The starting design is a 76-residue minibinder with three strands and two helices, and it has no reliably predicted way of sitting on its target, the bacterial large ribosomal subunit protein bL17. All structures and binding effects here are inferred by computation, not measured.

Target sequence: MRHQKAGRKLNRNASHRKAMFGNMVTSLIKHGRIETTEAKAKELRRFAEPTIAWAVRVAHIELKGRKQQTDDDKAKFVHAVRMARRVVKDKDALDKLFHEIGPGYLNRPGGYTRVLKTRHRRGDAAPMALVELLPGEVPKKKTAKKASKASAANKAKADAAGA

Starting binder sequence: NSFEVWPVGGYYVLFLEFDDEDGEDDDVAYLVGEVDPEGKPQREKLVEKVSEESNKLSKEELIEFVKKTAKELENQ

Folding the sequences together gives this model.
């Protein structure tokens, strides 16, 4: 698809599409899965993956708790929240994203969703797909201490080189 | 201008949105308290104070007011 809108200051179609996919990302976060057309499923990942990545980027800060966070940590956390909110405009979904989903992907550098083709919809024969959040290691805030030891070992390995 | 306070992670986050629209990145967010079942009145007090001042202050002044007020309410 060609981009003819490079010379325009306002993109009404792009704003409408962003709102539609924002609602779909919100549903994906709330329910862990969403069924849609195959075409929309592919495009949905382009919105969902970066949005989830913001929460993952600050998941280590969220896991620290307020008393352990520096002012720099808090600034990074708020920035990530602001960026994700541009897509996810539902407070329950945004909270779940940063409190639960992001921490679950702490040791995953990307690829938080998968697309599974389903059957064609009866009637209009549209090719359908299921978009799911991949299972994460969700460290529940109550008792994730033993799991966090294993996660810390993986994190240290991932953080090694710096290259 | 508009503002909202949402619980996100372990915090309440205040979002400020400015109507001047020359930059989509003009939105500001600030941490305004720890999420606490007993902390609801502090959140509502912050929203009230910000609403009273929002039309009186410039963008920079409002941001500083929110930061100061949130700290004062958090410390009691």
């Amino acid at each position: 698809m060609r981009h003819q809108k490079a010379g325009r200051k306002l993109n009404r179609n792009a704003s409408h599409r962003k709102a539609m996919f924002g609602n779909m990302v919100t549903s994906l976060i709330k329910h862990g899965r969403i069924e849609t057309t195959e075409a929309k499923a592919k495009e949905l990942r382009r919105f969902a993956e970066p949005t989830i990545a913001w929460a993952v980027r600050v998941a280590h800060i969220e896991l620290k708790g307020r008393k352990q966070q520096t002012d720099d940590d808090k600034a990074k956390f708020v920035h990530a929240v602001r960026m994700a909110r541009r897509v996810v405009k539902d407070k329950d979904a945004l909270d779940k994203l940063f409190h639960e989903i992001g921490p679950g992907y702490l040791n995953r550098p990307g690829g938080y969703t998968r697309v599974l083709k389903t059957r064609h919809r009866r009637g209009d024969a549209a090719p359908m797909a299921l978009v799911e959040l991949l299972p994460g290691e969700v460290p529940k805030k109550k008792t994730a201490k033993k799991a966090s030891k294993a996660s810390a070992a993986n994190k240290a390995k991932a953080d090694a080189a710096g290259a | 201008n508009s503002f909202e306070v949402w619980p996100v992670g372990g915090y309440y986050v205040l979002f400020l949105e400015f109507d001047d629209e020359d930059g989509e990145d003009d939105d500001v967010a600030y941490l305004v308290g720890e999420v606490d079942p007993e902390g609801k009145p502090q959140r509502e007090k912050l929203v009230e104070k910000v609403s009273e001042e929002s039309n009186k202050l410039s963008k920079e002044e409002l941001i500083e007011f929110v930061k100061k007020t949130a700290k004062e309410l958090e410390n009691q």

Each mutant carries substitutions in the binder and is compared with its parent, the current lead, which at first is the starting design.

## Mutant 1: Ala29Met

For Ala29Met, the predicted result is a loss of binding relative to the current lead. A methyl group on the third strand becomes a long, flexible side chain. Neither version docks convincingly, so no contact explains the loss. Ala29 stays.

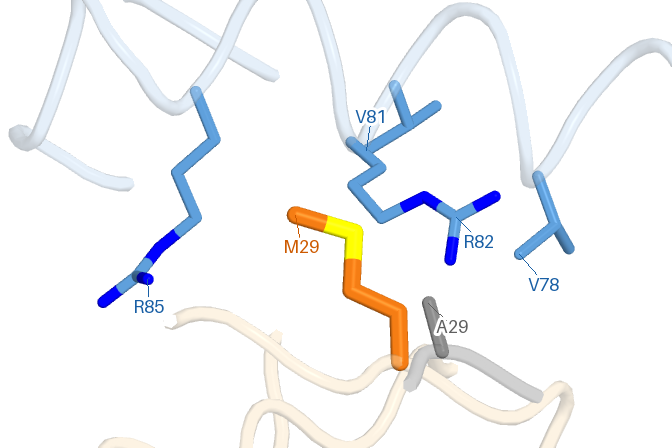
Ala29Met, with the old side chain gray, the new one orange, and target Val78, Val81, Arg82 and Arg85 blue. Throughout, dashed lines are the polar contacts of just the one model drawn; a bond that most other predictions lack is treated as absent in the text.

## Mutant 2: Phe15Glu and Glu74Asn

With Phe15Glu and Glu74Asn, the prediction is reduced binding. The second strand trades an aromatic ring for a carboxylate, and the second helix loses a charge. Lost hydrophobic surface may matter, but the placement remains uncertain and the effects cannot be separated. Neither is kept.

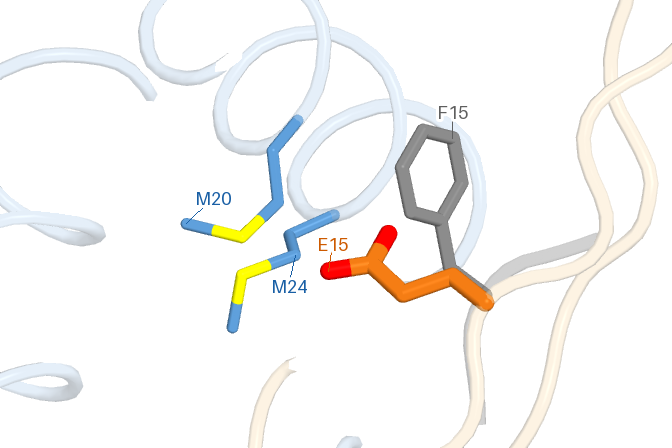
Phe15Glu, with the old binder laid onto the new pose, and target Met20 and Met24.

## Mutant 3: Phe15Ile and Leu31Met

The computed affinity with Phe15Ile and Leu31Met declines from that of the current lead. Both strand positions stay hydrophobic but change shape. Without a dependable complex the cause is unclear, and both substitutions are dropped.

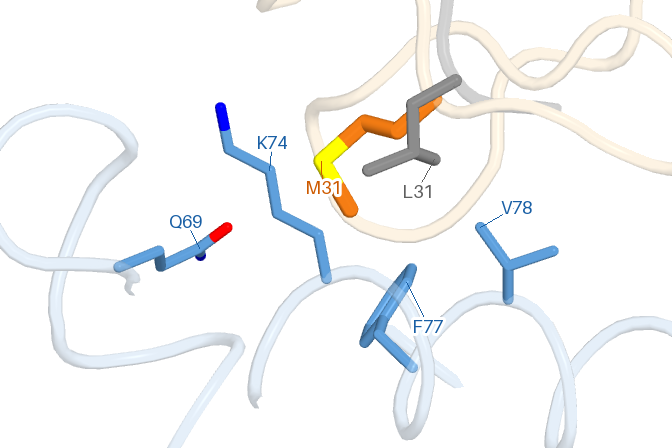
Leu31Met beside target Gln69, Lys74, Phe77 and Val78.

## Mutant 4: Val8His

The binder with Val8His is predicted to be weaker than the current lead. A small hydrophobic residue on the first strand becomes a larger, polar one. The position may prefer nonpolar chemistry, although no trustworthy contacts show why. Val8 remains.

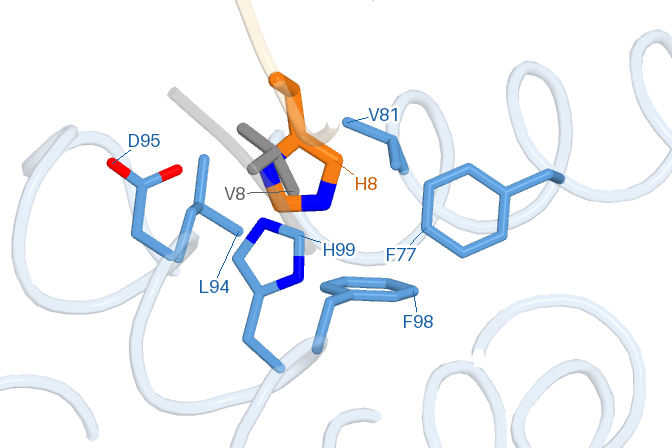
Val8His among target Phe77, Val81, Leu94 and Phe98.

## Mutant 5: Pro7Leu and Tyr11Leu

Pro7Leu with Tyr11Leu appears to leave modelled binding about the same. Leucine replaces a rigid proline on the first strand and an aromatic residue on the second, yet the binder still finds no definite seat. The lead is unchanged.

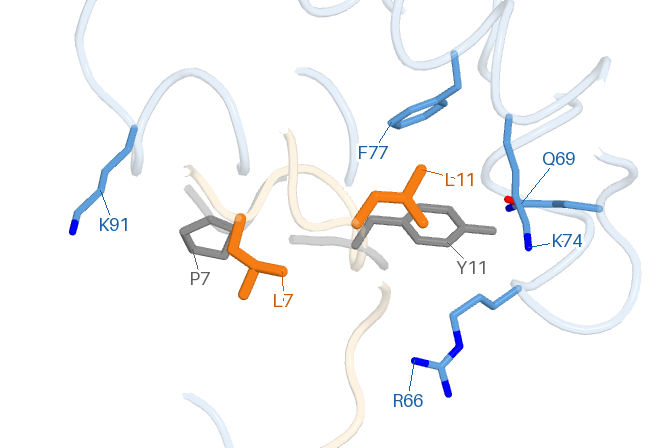
Pro7Leu and Tyr11Leu with target Gln69, Phe77 and Lys91.

## Mutant 6: Tyr11His and Leu31Ile

For Tyr11His with Leu31Ile, predicted binding is on a par with the current lead. One substitution preserves a ring and the other an aliphatic side chain, and the docking stays unresolved. Neither is carried forward.

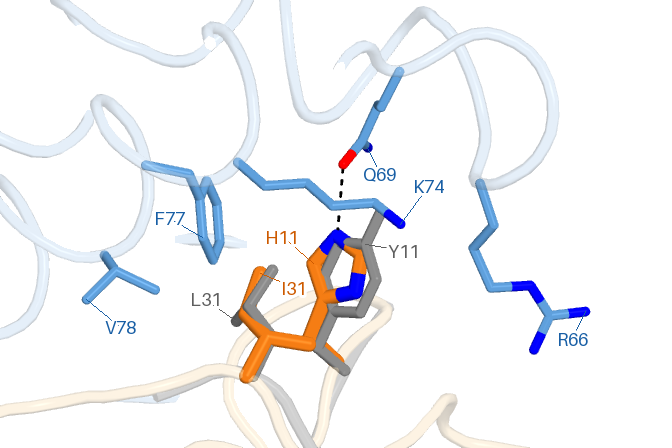
Tyr11His and Leu31Ile with target Gln69, Lys74, Phe77 and Val78.

## Mutant 7: Pro41Lys

With Pro41Lys, the prediction is enhanced binding, and this mutant becomes the current lead. The binder now takes a definite position, although its Lys41, in the first helix, makes no lasting contact with the target. Proline lacks the amide hydrogen used in helical hydrogen bonds, so replacing it may help indirectly, through the binder's own fold.

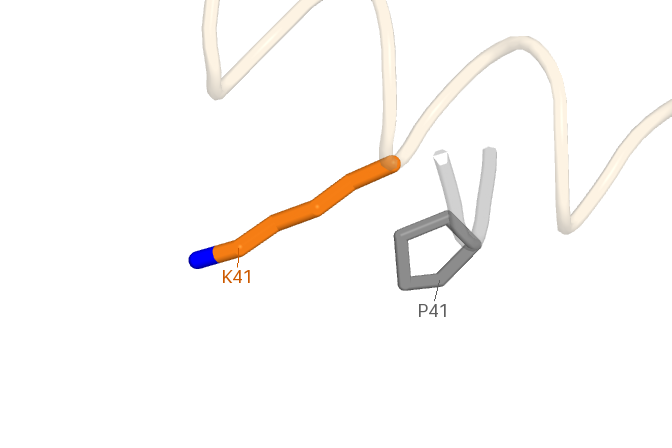
Pro41Lys, with no target residue near enough to be drawn.

## Mutant 8: Pro7Arg and Tyr11Glu

Expected affinity with Pro7Arg and Tyr11Glu falls below that of the current lead. In the lead, binder Pro7 only grazes target Lys91 and Asp95, whereas binder Tyr11 hydrogen-bonds to target Gln69 and rests against it and Phe77. The mutant loses its defined placement. A carboxylate is probably a poor neighbor for a phenyl ring, but the arginine may also contribute. Both are discarded.

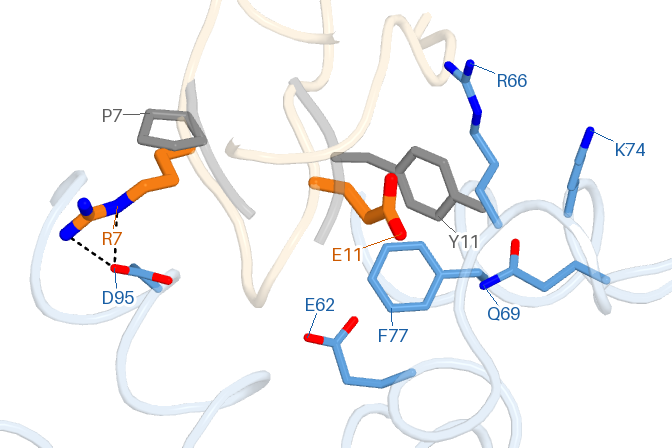
Pro7Arg and Tyr11Glu with target Gln69, Phe77 and Asp95.

## Mutant 9: Glu17Asp

The binder with Glu17Asp is predicted to be stronger than the current lead and replaces it. On the second strand, either acid forms a salt bridge with target Arg85, so the contacts alone do not explain the gain. Aspartate is a methylene shorter and may give up less freedom of movement in making the same pairing.

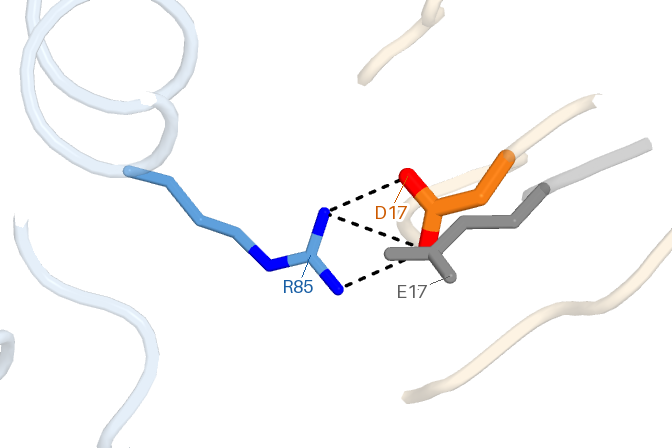
Glu17Asp beside target Arg85.

## Mutant 10: Val8Phe and Leu31Trp

Val8Phe with Leu31Trp appears to impair modelled binding severely. In the lead, binder Val8 nestles among target Val81, Leu94 and Phe98, while binder Leu31 lies against target Lys74 and Val78. With the aromatic replacements, no reliable complex forms. Crowding at one or both sites is a likely reason, since a hydrophobic side chain must also fit. The lead stands.

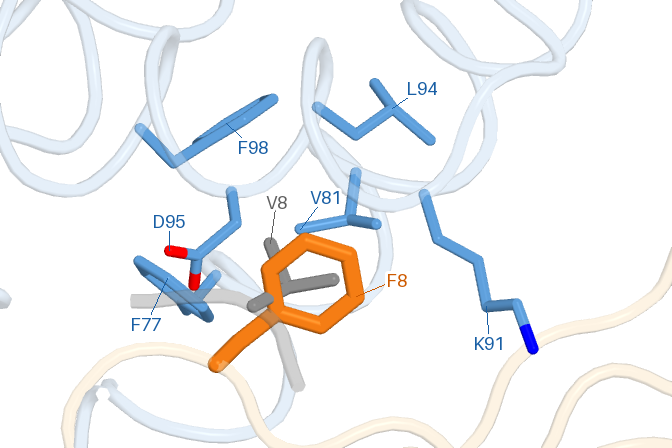
Val8Phe among target Phe77, Val81, Leu94 and Phe98.

## Mutant 11: Trp6Asp

For Trp6Asp, the computed result is a loss of binding. Binder Trp6, on the first strand, spreads across target Arg85, Lys89, Asp90, Lys91 and Leu94, of which aspartate reaches only Lys91. An acid might seem suited to such basic surroundings, but lysine and arginine also have long hydrocarbon stems, and covering these and the leucine seems to matter more. Trp6 is retained.

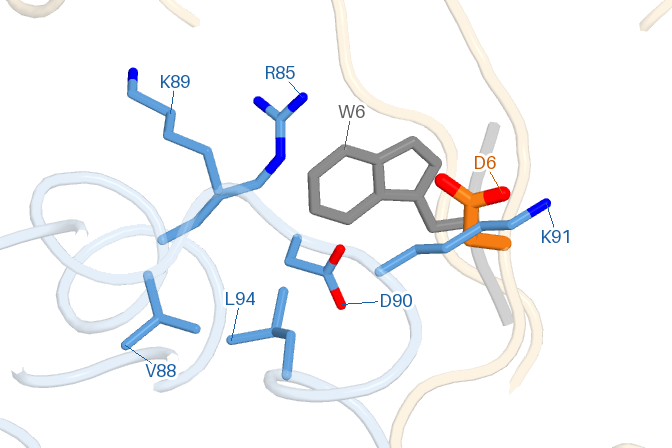
Trp6Asp with target Arg85, Lys89, Asp90, Lys91 and Leu94.

## Mutant 12: Trp6Gln and Tyr11Gly

With Trp6Gln and Tyr11Gly, the prediction is greatly reduced binding. The binder gives up both the indole lying between target Arg85 and Leu94 and the phenol against target Gln69 and Phe77, and its position becomes uncertain. Lost packing is a plausible cause, and glycine may also loosen the strand. Neither substitution is kept.

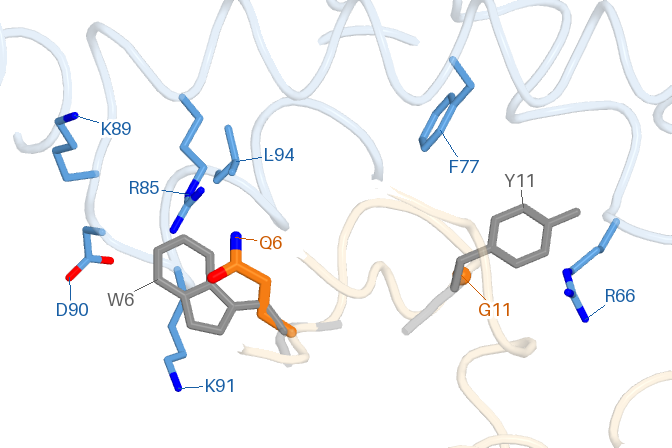
Trp6Gln and Tyr11Gly with target Phe77, Arg85, Lys91 and Leu94.

## Mutant 13: Tyr11Phe

Predicted affinity with Tyr11Phe shows no real departure from the current lead. Removing the hydroxyl ends the hydrogen bond to target Gln69, but the ring still lies against that residue and target Phe77. Binder Glu4 also loses its salt bridge to target Arg85. Packing therefore seems more important at this position than the hydrogen bond. With no gain, Tyr11 stays.

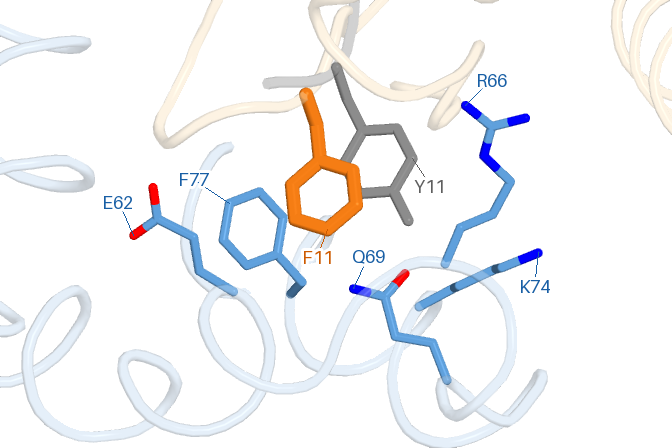
Tyr11Phe beside target Gln69, Lys74 and Phe77.

## Mutant 14: Glu24Asp

The binder with Glu24Asp is comparable to the current lead in computed binding. Binder Glu24, in a loop, pairs with target Lys18 and leans on target Arg86, while the shorter aspartate holds no persistent contact. These particular interactions apparently add little. The lead keeps Glu24.

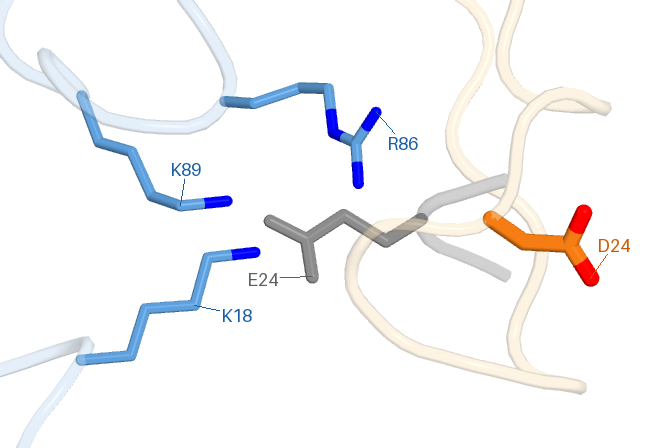
Glu24Asp with target Lys18, Arg86 and Lys89.

## Mutant 15: Val13Ile and Ala70Ile

Val13Ile with Ala70Ile appears to improve modelled binding greatly, and both enter the current lead. On the second strand, binder Val13 has no stable contact, but isoleucine reaches target Val78 and Val81. Binder position 70, in the second helix, makes no sustained contact before or after.

The binder also shifts: its Val8 meets target Phe77, its Asp27 settles against target Arg82 and forms a salt bridge with target Arg86, and its Leu31 leaves target Lys74. Filling a hydrophobic gap is an attractive explanation, but an indirect contribution from Ile70 cannot be excluded.

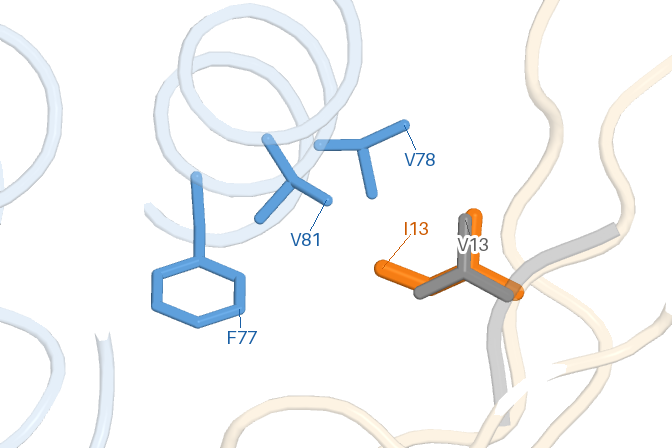
Val13Ile beside target Phe77, Val78 and Val81.

## Mutant 16: Gly10Tyr and Gln42Arg

For Gly10Tyr with Gln42Arg, the predicted result is a gain in binding, and both are carried forward. Binder Gly10, in a loop, only brushes target Arg66, whereas tyrosine lies across target Glu62, Gly65 and Arg66. Neither residue at binder position 42, in the first helix, engages the target consistently.

Elsewhere, binder Asp25 pairs with target Lys18, binder Leu31 regains target Lys74, and binder Tyr11 leaves target Arg66. The added aromatic surface may explain the gain, though it is not tested alone.

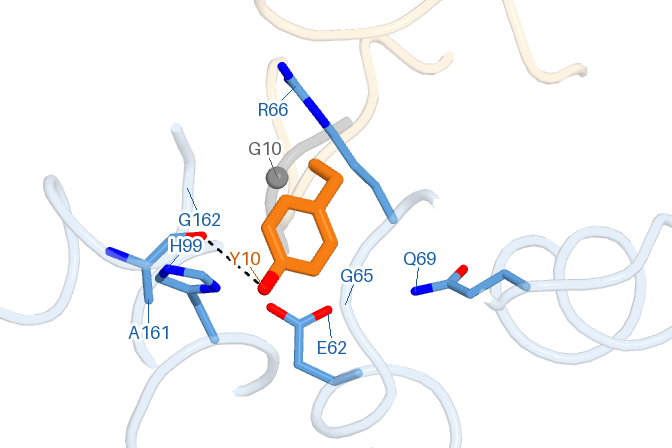
Gly10Tyr with target Glu62, Gly65 and Arg66.

## Mutant 17: Tyr10Trp and Asp17Tyr

With Tyr10Trp and Asp17Tyr, the prediction is sharply reduced binding. Binder Trp10 still covers target Gly65 and Arg66 and now hydrogen-bonds to the backbone of target Glu62. Binder Tyr17 replaces the salt bridge to target Arg85 with a hydrogen bond and packing. Binder Val8 gains target Leu94, but binder Asp27 loses its packing against target Arg82 and its bridge to Arg86. The new contacts probably fail to repay the lost charge pairs, although neither substitution can be singled out. Both are dropped.

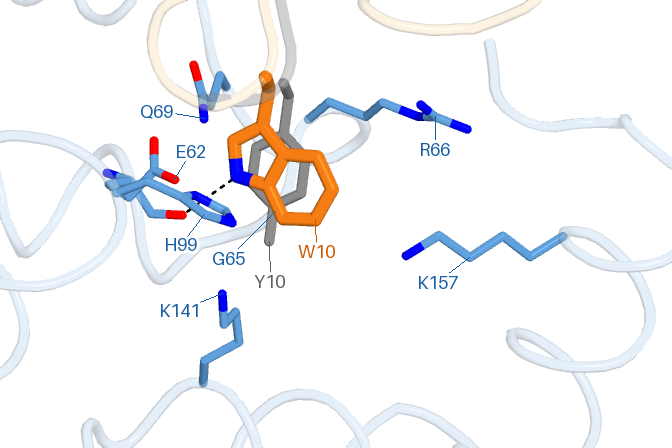
Tyr10Trp with target Glu62, Gly65 and Arg66.

## Mutant 18: Ala29Gln

Computed affinity with Ala29Gln declines steeply from the current lead. Both side chains touch target Arg82, but with glutamine present, binder Asp27 no longer lies against that arginine, and binder Asp25 loses target Lys18 and Arg86. New salt bridges from binder Glu24 to target Lys18 and Lys89 do not compensate, nor does binder Pro7 meeting target Lys91. The longer side chain seems to disturb the neighboring acidic loop. Ala29 stays.

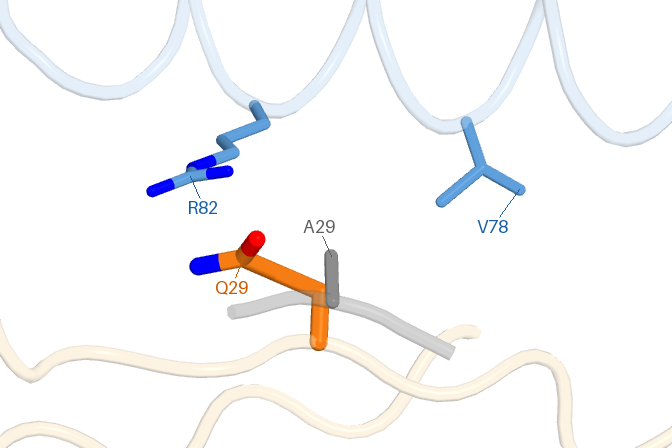
Ala29Gln beside target Val78 and Arg82.

## Mutant 19: Glu4Trp and Ala29Ser

The binder with Glu4Trp and Ala29Ser is predicted to be weaker than the current lead. On the first strand, the salt bridge from binder Glu4 to target Arg85 gives way to a glancing contact. Binder Ser29 still touches target Arg82, but binder Asp25 and Asp27 suffer the same losses as with Ala29Gln. Binder Glu24 pairs with target Lys18 and Arg86, and binder Pro7 meets target Lys91. Either the lost charge or the polar serine could be responsible, and neither substitution is kept.

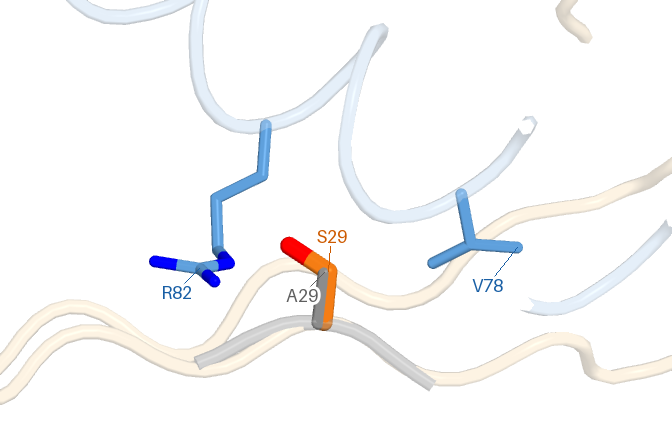
Ala29Ser beside target Val78 and Arg82.

## The resulting design

The best design overall is mutant 16, which carries Gly10Tyr, Val13Ile, Glu17Asp, Pro41Lys, Gln42Arg and Ala70Ile. It has a confidently modelled interface and is predicted to bind far better than the starting design.

Final binder sequence: NSFEVWPVGYYYILFLDFDDEDGEDDDVAYLVGEVDPEGKKRREKLVEKVSEESNKLSKEELIEFVKKTIKELENQ

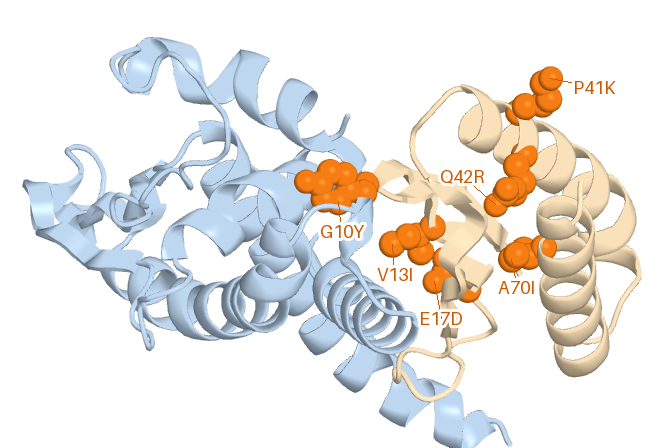
The whole final complex, with the target pale blue, the binder pale orange, and side chains that differ from the start as orange spheres.

Against bL17, the predictions favor a sheet with a closely fitted hydrophobic center. Binder Val8, Ile13, Phe15 and Leu31 together cover target Phe77, Val78, Val81 and Phe98. Aromatic side chains flank them: binder Trp6 by target Arg85 to Leu94, binder Tyr10 by target Glu62 to Arg66, and tyrosine or phenylalanine at binder position 11 by target Gln69 and Phe77. The backbone of binder Gly9 adds a hydrogen bond to target Asp95.

Around this center, they favor acids facing the target's basic residues. Binder Glu4 and Asp17 pair with target Arg85, binder Asp25 with target Lys18, binder Asp27 with target Arg82 and Arg86, and binder Glu34 with target Arg66. In the binder, aspartate is preferred at position 17, alanine fares best of the residues tried at 29, and lysine surpasses proline at 41, away from the interface.

The predictions argue against long side chains at binder position 29, histidine at 8 and aspartate in place of Trp6. With less certainty, because the substitutions come in pairs, they also disfavor bulky aromatics at 8 and 31, glutamate or glycine at 11, replacing Phe15, and exchanging the acids at 4 and 17 for rings.